Mutating a minibinder against a Cohaesibacter response regulatory domain-containing protein

Target, the response regulatory domain-containing protein from Cohaesibacter (possibly one domain of it): MTTIEPNFLIVESWYVVALELQYHVERFFGGRCRIVSSNDLDAVLLGEGAFACIICDTGPVQDLPDDFLRAIQVSKIPLVFTTSCDTFLMGVPGFETVPVLGKPYQVHDLVKAITMVMRASSVPPDSSAQQ

Starting minibinder: SKQRLIRALVIYVSYGESYSYSKNPELRKIGEEMLAVVEKVANKNFSESDLEKVRKELDELAKKARAVEEKEEAQ

Structure prediction before any mutation:
């Protein structure tokens, strides 16, 4: 029997927020989500799964662990930030090309952001006939 | 419905987080209280009745926060 491994990583400390996010991600993109609290964040998580996208809450002002942020950059896994902090709405330092969704975000904006980052990371020069 | 109640709580998390960053200590305290209420549904199964109860507590905290904001606007 093959078990479906999670292919979306959600970093969010508030369970009801993570649950709503999981519901929409799984409905629109399929697959499975792994939910991790910001307080339990560890770079080794990126090695445990083949994630197609990470949706990561910024937390309070620049409170994400530096080793996790470096691991995300090295992995090149598609990334979307979410935030309640106004200073991050214009971009997270070091991640200026990564979309940031202000909480409370709408479902269609979430879906659009995830679609955009997943498409941007897909560079198949030998498959240019496909979308 | 349960999904509508979850959405309402998600919105209140955003308010609670925003208030917890406020320079106004009254709003910070209310924001922290709102987030503590949301914790009642974290990491466990909850019914629609549990969500409605938490929603009503958050409604009261939001009224308190609005009153503080109105006091600031009057100054």
């Amino acid at each position: 029997m093959t078990t479906i491994e999670p292919n979306f990583l959600i970093v969010e400390s508030w369970y009801v927020v993570a649950l709503e996010l999981q519901y929409h991600v799984e409905r629109f993109f399929g697959g499975r989500c792994r939910i991790v609290s910001s307080n339990d964040l560890d770079a080794v998580l990126l090695g445990e799964g083949a994630f197609a996208c990470i949706i990561c809450d910024t937390g309070p002002v620049q409170d994400l662990p530096d080793d996790f942020l470096r691991a995300i950059q090295v992995s090149k896994i598609p990334l979307v930030f979410t935030t309640s902090c106004d200073t991050f709405l214009m971009g997270v330092p070091g991640f200026e090309t990564v979309p940031v969704l202000g909480k409370p975000y709408q479902v269609h904006d979430l879906v659009k952001a995830i679609t955009m980052v997943m498409r941007a990371s897909s560079v198949p020069p030998d498959s240019s006939a496909q979308q | 419905s349960k999904q509508r109640l979850i959405r309402a709580l998600v919105i209140y998390v955003s308010y609670g987080e925003s208030y917890s960053y406020s320079k106004n200590p009254e709003l910070r305290k209310i924001g922290e209280e709102m987030l503590a209420v949301v914790e009642k549904v974290a990491n466990k199964n909850f019914s629609e009745s549990d969500l409605e109860k938490v929603r009503k507590e958050l409604d009261e905290l939001a009224k308190k926060a609005r009153a503080v904001e109105e006091k600031e606007e009057a100054q």

Every structure here is computed, and variants are judged by predicted interface scores, not by measured affinities.

The first variant puts glutamate in place of the binder's Arg7, lysine in place of Leu9, alanine in place of Leu35 and serine in place of Phe46. It ranks far lower than the starting design. Originally, Arg7 forms a salt bridge with the target's Glu20 and a hydrogen bond to its Tyr105 backbone. Leu9 rests against the target's Val16, Leu35 against Trp14, and Phe46 against Tyr15, Val16 and Leu19. The variant cannot be placed reliably on the target. Like charges facing each other and lost nonpolar surface may both contribute, and the starting design stays.

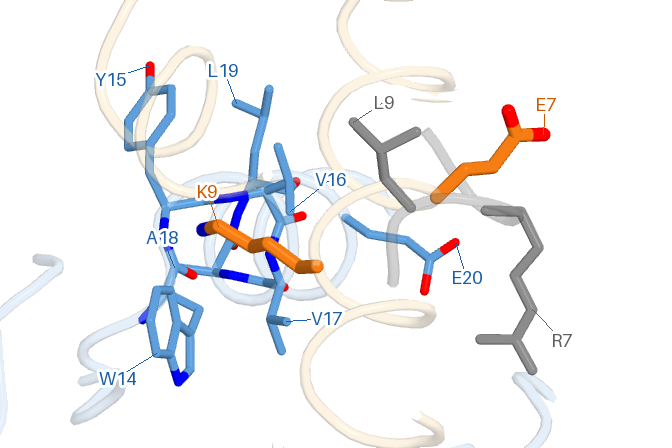
Glutamate in place of Arg7 and lysine in place of Leu9, laid onto the earlier pose near target residues Trp14 to Glu20, with old side chains gray, new ones orange and the target's residues blue. Each close-up shows one of several predicted models, with close polar atoms joined by dashes; the description keeps to bonds found in a majority of the models.

Alanine in place of Leu35 alone, in the binder's second helix, ranks about the same as the starting design. Alanine still meets the target's Trp14, so leucine's extra bulk seems unnecessary here. Leu35 is retained.

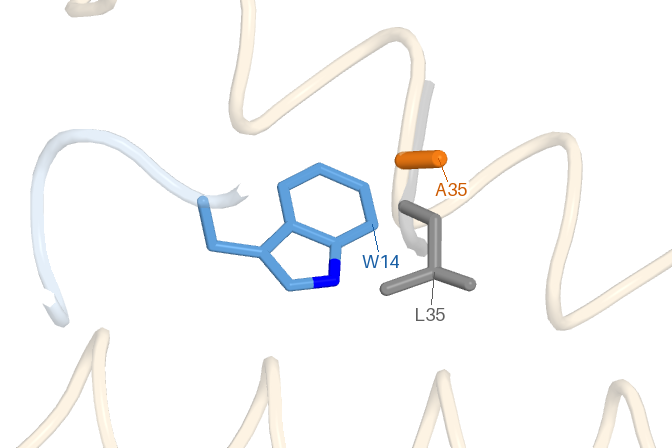
Alanine in place of Leu35, beside the target's Trp14.

With lysine in place of Ala42, in a binder loop, the design ranks better. Both side chains only graze the target's Tyr15, while the binder's Ile6 gains contact with the target's Glu20. A small shift in pose may be involved, but the contacts at position 42 do not explain the gain. This becomes the best design so far.

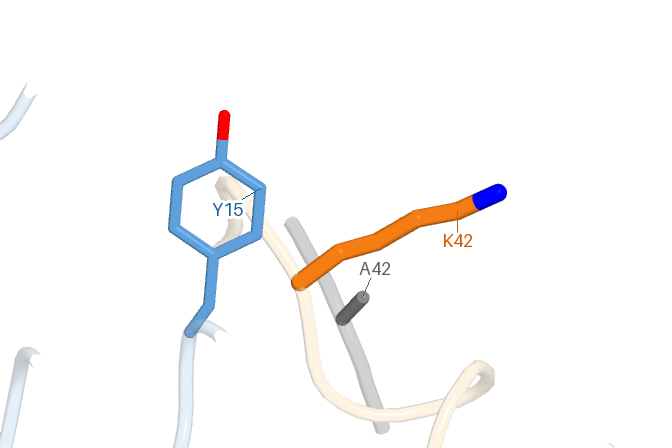
Lysine in place of Ala42, near the target's Tyr15.

Lysine in place of Glu17, in the binder's first helix, is far inferior by the score. Glu17 hydrogen-bonds to the target's Trp14, and in the starting design it also bonds to Ser84 and pairs with Lys103. With lysine, no dependable binding arrangement emerges. Lysine cannot accept a hydrogen bond from the tryptophan ring and would bring positive charge near Lys103, which probably accounts for the drop. Glu17 stays.

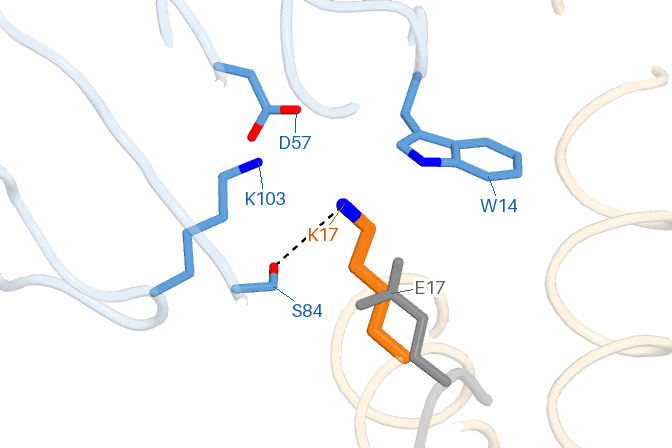
Lysine in place of Glu17, with the target's Trp14, Asp57, Ser84 and Lys103.

Histidine in place of Arg7, also in the first helix, leaves the ranking essentially unchanged. Arginine's salt bridge to the target's Glu20 and its bond to the Tyr105 backbone disappear, but histidine lies against Glu20 and hydrogen-bonds to it. A close polar contact can apparently stand in for the charge pair. The best design so far keeps Arg7.

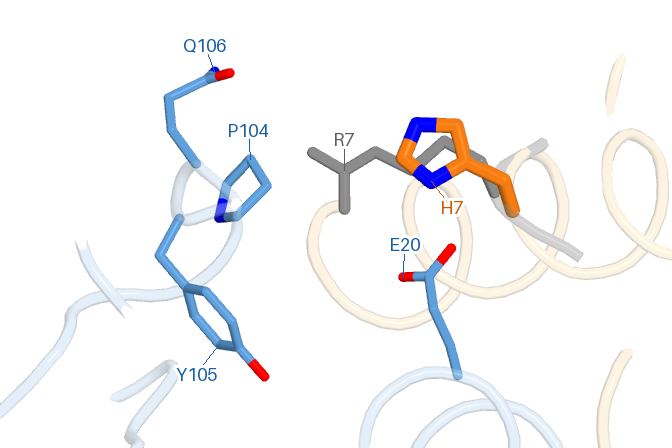
Histidine in place of Arg7, with the target's Glu20, Pro104, Tyr105 and Gln106.

A variant with isoleucine in place of Val41, in the second helix, ranks far higher. Valine only brushes the target's Tyr15 and Val16, whereas isoleucine, larger by one carbon, settles against Val16. The added reach likely closes a gap over this nonpolar side chain. Ile41 joins Lys42 in the best design so far.

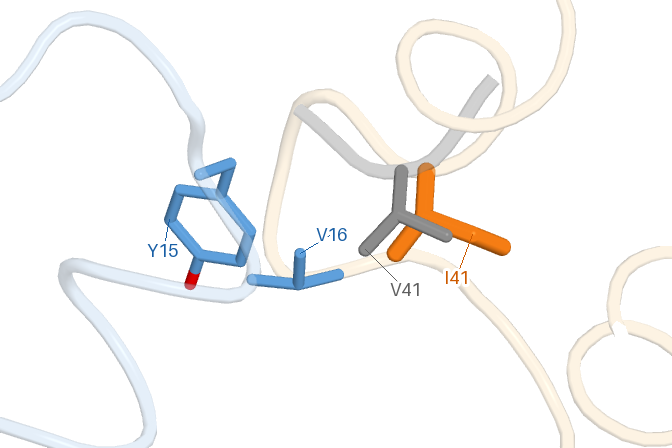
Isoleucine in place of Val41, beside the target's Tyr15 and Val16.

Putting alanine in place of the loop residue Lys44 makes no clear difference to the score. Lysine hardly reaches the target's Tyr15, and the alanine variant hydrogen-bonds to that residue through the binder's backbone. The lysine side chain seems to contribute little, and the new bond brings no evident advantage. The mutation is not carried forward.

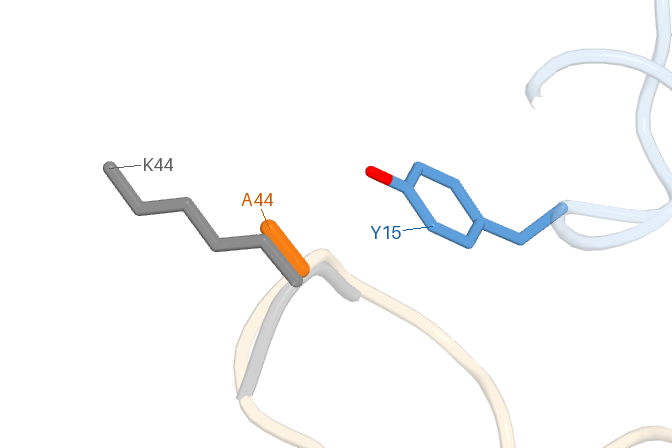
Alanine in place of Lys44, near the target's Tyr15.

Leucine in place of Phe46, another loop residue, is expected to reduce affinity. Phenylalanine leans on the target's Leu19, while leucine keeps no consistent contact with the target. Both are hydrophobic, so the ring's reach and breadth are probably what matter. Phe46 stays.

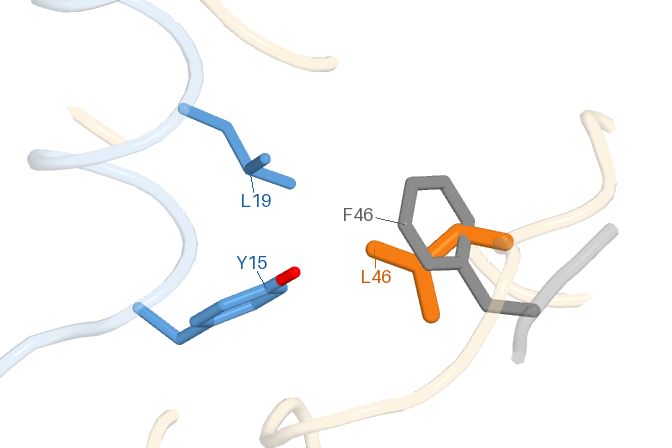
Leucine in place of Phe46, with the target's Tyr15 and Leu19.

Glutamine in place of Arg7 ranks far worse than the best design so far. It only skims the target's Glu20, with neither the salt bridge nor the bond to Tyr105. Elsewhere, the binder's Ser14 gains contact with the target's Lys103, and its Tyr21 with Ser84 and Cys85. Meanwhile the binder's Gln3, Leu9 and Glu39 leave the target's Tyr23, Val16 and Trp14, respectively. Unlike histidine, glutamine does not bond to Glu20, which may let the helix shift. The mutation is dropped.

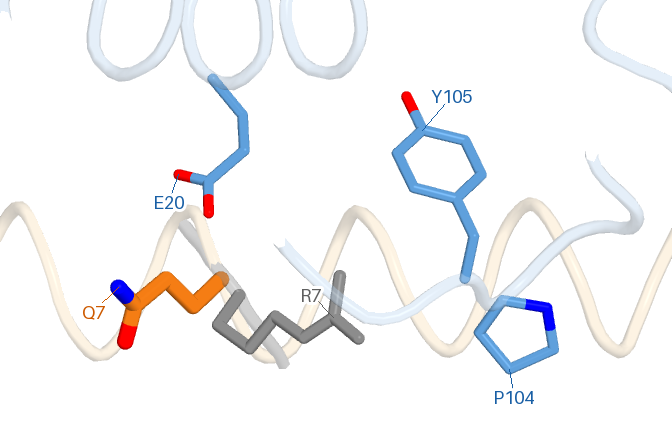
Glutamine in place of Arg7, with the target's Glu20, Pro104 and Tyr105.

Asparagine in place of Arg7 is far inferior by the score. This shorter amide also loses arginine's bonds and scarcely meets the target's Glu20. The binder's Val38 and Lys42 gain contact with the target's Trp14, and Lys42 with Ser13, but Glu39 leaves Trp14 and Ile41 leaves Val16. Polarity alone appears insufficient at position 7, where the side chains that hold their rank actually bond to Glu20. Arg7 remains.

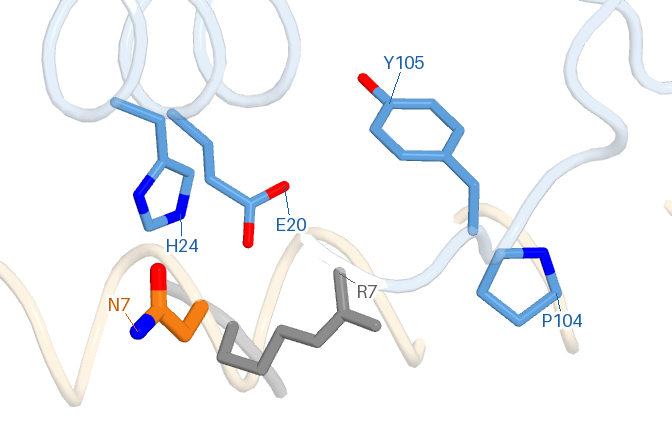
Asparagine in place of Arg7, with the target's Glu20, His24, Pro104 and Tyr105.

The next variant has methionine in place of Val10, tryptophan in place of Ile11, threonine in place of Tyr21 and tyrosine in place of Phe46. It ranks far lower. Beforehand, Val10 nestles among the target's Val16, Val17 and Glu20, and Ile11 lightly touches Pro104. Tyr21 lies against the target's Pro60 and hydrogen-bonds to its backbone, while Phe46 meets Leu19. The variant's placement is uncertain. Larger side chains could crowd the first helix, and threonine lacks tyrosine's reach, but these effects cannot be separated. None of the mutations is kept.

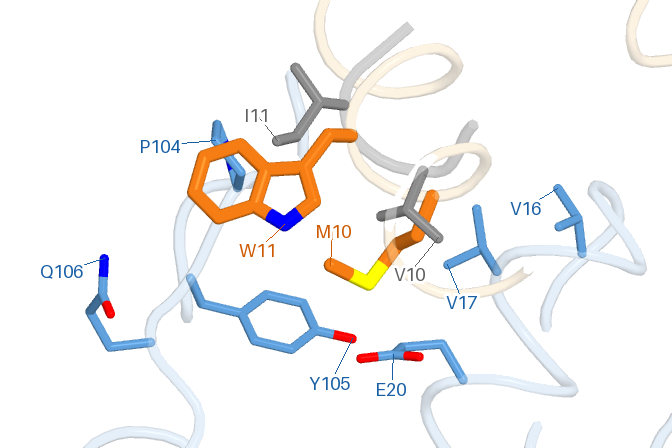
Methionine in place of Val10 and tryptophan in place of Ile11, with the target's Val16, Val17, Glu20, Pro104, Tyr105 and Gln106.

Isoleucine in place of Arg7, glutamine in place of Ile11, arginine in place of Tyr21 and valine in place of Asn43 together are expected to reduce affinity greatly. Ile7 cannot make arginine's polar bonds and only grazes the target's Glu20. Gln11 loses the light contact with Pro104, and Arg21 gives up Pro60 for a glancing contact with Ser84. Val43 sits more firmly against the target's Tyr15 than asparagine does, and the binder's Val38 gains Trp14, but its Ser14 leaves Pro104. Losing the bond to Glu20 fits the amide results, though it is not isolated here. The variant is set aside.

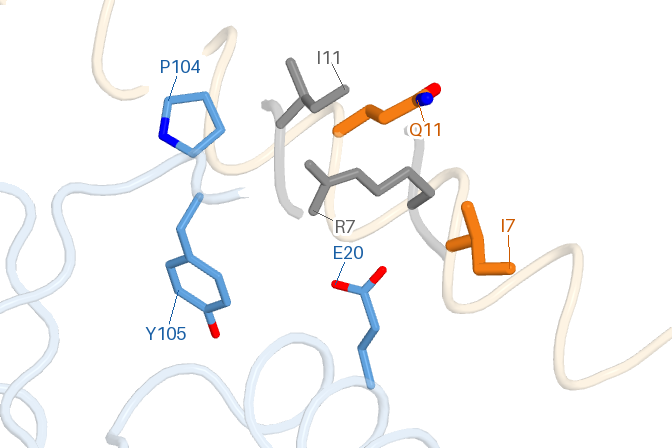
Isoleucine in place of Arg7 and glutamine in place of Ile11, with the target's Glu20, Pro104 and Tyr105.

With alanine in place of Ser18, in the first helix, the design ranks worse. Neither residue holds a lasting contact with the target, so there is no direct explanation. Farther away, the binder's Ile6, Val38 and Lys44 gain contact with the target's Val16, Trp14 and Tyr15, respectively, while Ile41 loses Val16. That loss may matter, given the earlier benefit of Ile41. Ser18 is retained.

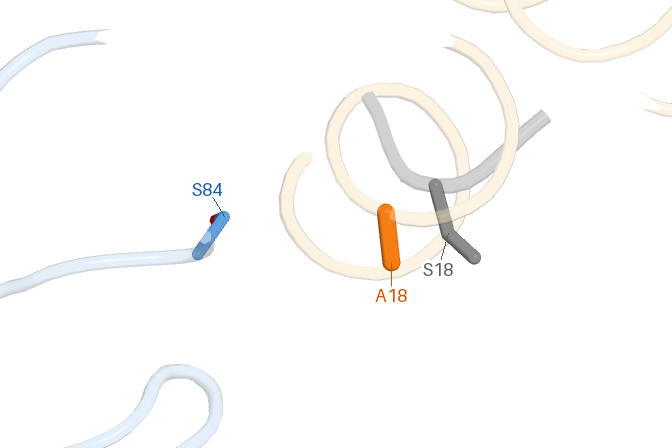
Alanine in place of Ser18, near the target's Ser84.

Another variant combines glutamate in place of Arg7, histidine in place of Leu9, glutamine in place of Glu17 and aspartate in place of Glu39. It ranks far below the best design so far and has no reliably predicted position on the target. Arg7 had paired with the target's Glu20, Leu9 had covered Val16, and Glu39 had rested against Trp14. Glu17 had hydrogen-bonded to Trp14 and Ser84 and paired with Lys103. Removing both charge pairs is a plausible cause, although the other mutations may contribute. All are discarded.

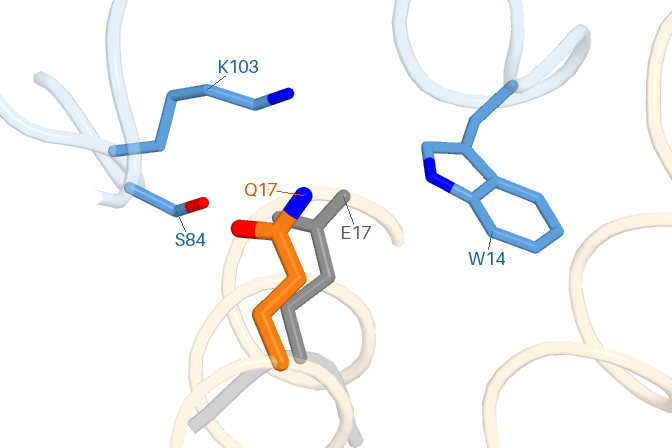
Glutamine in place of Glu17, laid onto the earlier pose with the target's Trp14, Ser84 and Lys103.

Glutamate in place of Leu9 with phenylalanine in place of Glu39 is far inferior by the score. Leu9's contact with the target's Val16 and Glu39's with Trp14 give way to a complex that cannot be modelled with confidence. A charge beside nonpolar Val16 may be costly, or the new ring may crowd Trp14. Neither mutation is kept.

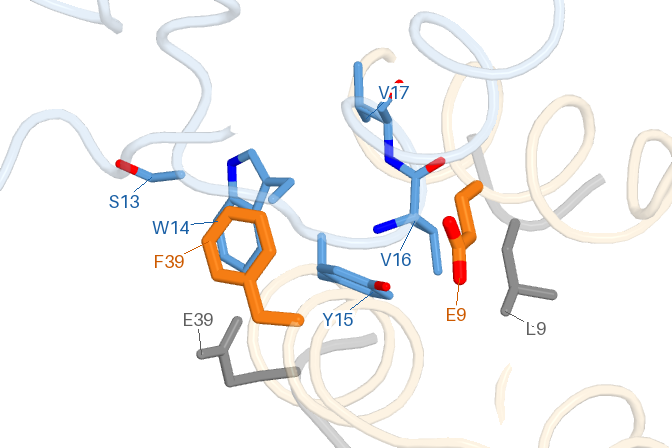
Phenylalanine in place of Glu39 and glutamate in place of Leu9, laid onto the earlier pose beside target residues Ser13 to Val17.

Alanine in place of Gly16 together with lysine in place of Ser18 is expected to enhance affinity. Position 16 makes no stable target contact either way, though alanine generally steadies a helix better than glycine. Lys18 reaches where serine does not, lying along the target's Ser84 and forming a salt bridge with Asp86. The binder's Ser14, Tyr15 and Tyr21 gain contact with the target's Lys103, Pro104 and Ser84, respectively, while its Gln3, Leu9 and Glu39 lose their contacts with Tyr23, Val16 and Trp14. The new charge pair and a firmer helix could each help. Both mutations enter the best design so far.

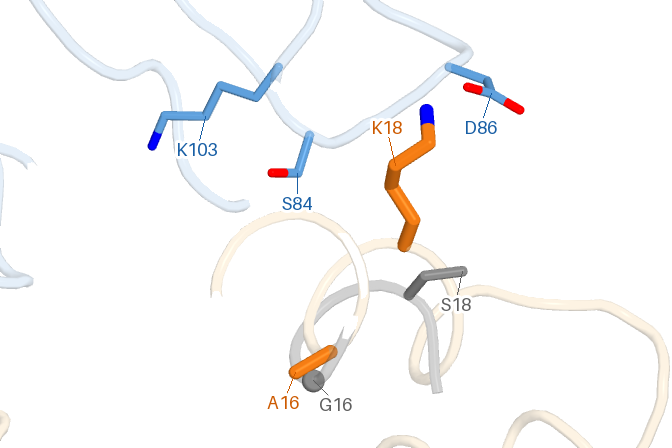
Lysine in place of Ser18 and alanine in place of Gly16, with the target's Ser84, Asp86 and Lys103.

Isoleucine in place of the binder's Tyr15 with alanine in place of Lys42 ranks far worse. Isoleucine loses the tyrosine's contact with the target's Pro104. By this stage Lys42 lies against the target's Ser13 and Trp14 and shares a backbone-to-backbone hydrogen bond with the target's Tyr15, whereas alanine only brushes Ser13 and Tyr15. The binder's Glu39 regains Trp14, but the salt bridge from Lys18 to Asp86 disappears. The result agrees with the earlier preference for Lys42, though either mutation could be responsible. Both are dropped.

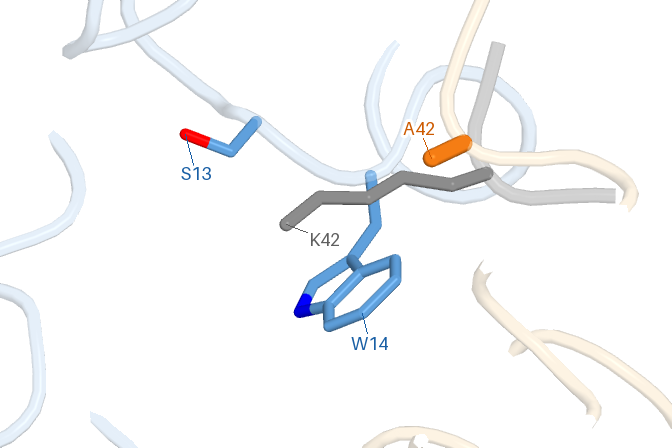
Alanine in place of Lys42, with the target's Ser13 and Trp14.

A variant with arginine in place of Gln3, histidine in place of Arg7, isoleucine in place of Val13 and alanine in place of Val38 is superior by the score. Arg3 reaches the target's Tyr23, which glutamine no longer holds. His7 again trades arginine's bonds for a hydrogen bond and close contact with Glu20. Ile13 keeps valine's contact with the target's Trp14 but not with Val17, and Ala38 still meets Trp14. Histidine alone was neutral earlier, so the gain may come from the Tyr23 contact or a refitting around Trp14, but no mutation can be singled out. All four are carried forward.

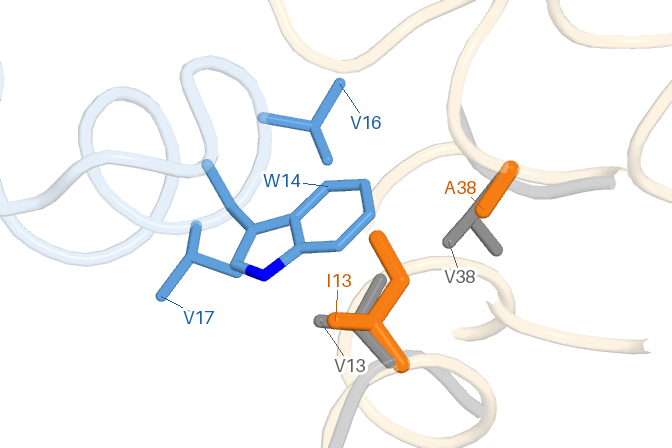
Isoleucine in place of Val13 and alanine in place of Val38, with the target's Trp14, Val16 and Val17.

This variant is the best design overall. It ranks far higher than the start, and its interface is predicted with confidence. Its new residues are Arg3, His7, Ile13, Ala16, Lys18, Ala38, Ile41 and Lys42.

Final minibinder: SKRRLIHALVIYISYAEKYSYSKNPELRKIGEEMLAVAEKIKNKNFSESDLEKVRKELDELAKKARAVEEKEEAQ

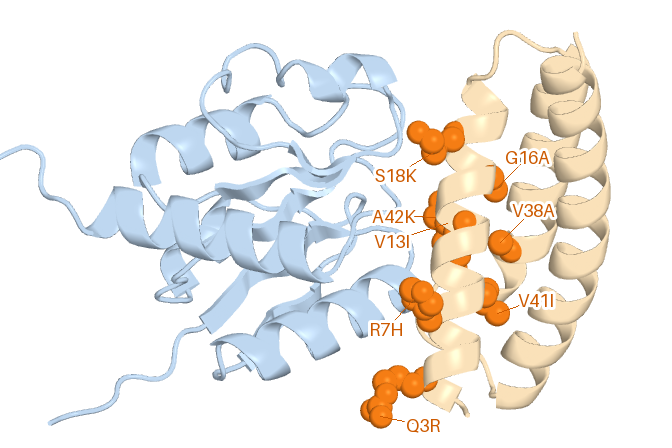
The whole final complex, with the target pale blue, the binder pale orange and side chains that differ from the start as orange spheres.

The predictions favor a binder that covers the target's Trp14 to Val17 with well-fitting nonpolar side chains and makes polar bonds nearby. Isoleucine at binder position 41, against the target's Val16, gives the clearest gain from a single mutation. Phenylalanine is preferred to leucine at 46, and lysine to alanine at 42. The binder's Ile13, Leu35 and Ala38 surround the target's Trp14, with little apparent need for bulk at 35, and Val10 covers Val17.

Among the polar positions, the predictions favor arginine or histidine at 7, bonded to the target's Glu20, and glutamate at 17, bonded to Trp14 and Ser84. Lys18 facing the target's Asp86, Arg3 against Tyr23, and the binder's Tyr15 and Tyr21 against Pro104 and Pro60 also belong to the favored interface, though their separate contributions are unresolved. The predictions argue against amides at 7, lysine at 17 and alanine at 18. Less certainly, since these appear only in combinations, they also disfavor glutamate at 7, charged or polar residues at 9 and bulkier side chains at 10 and 11.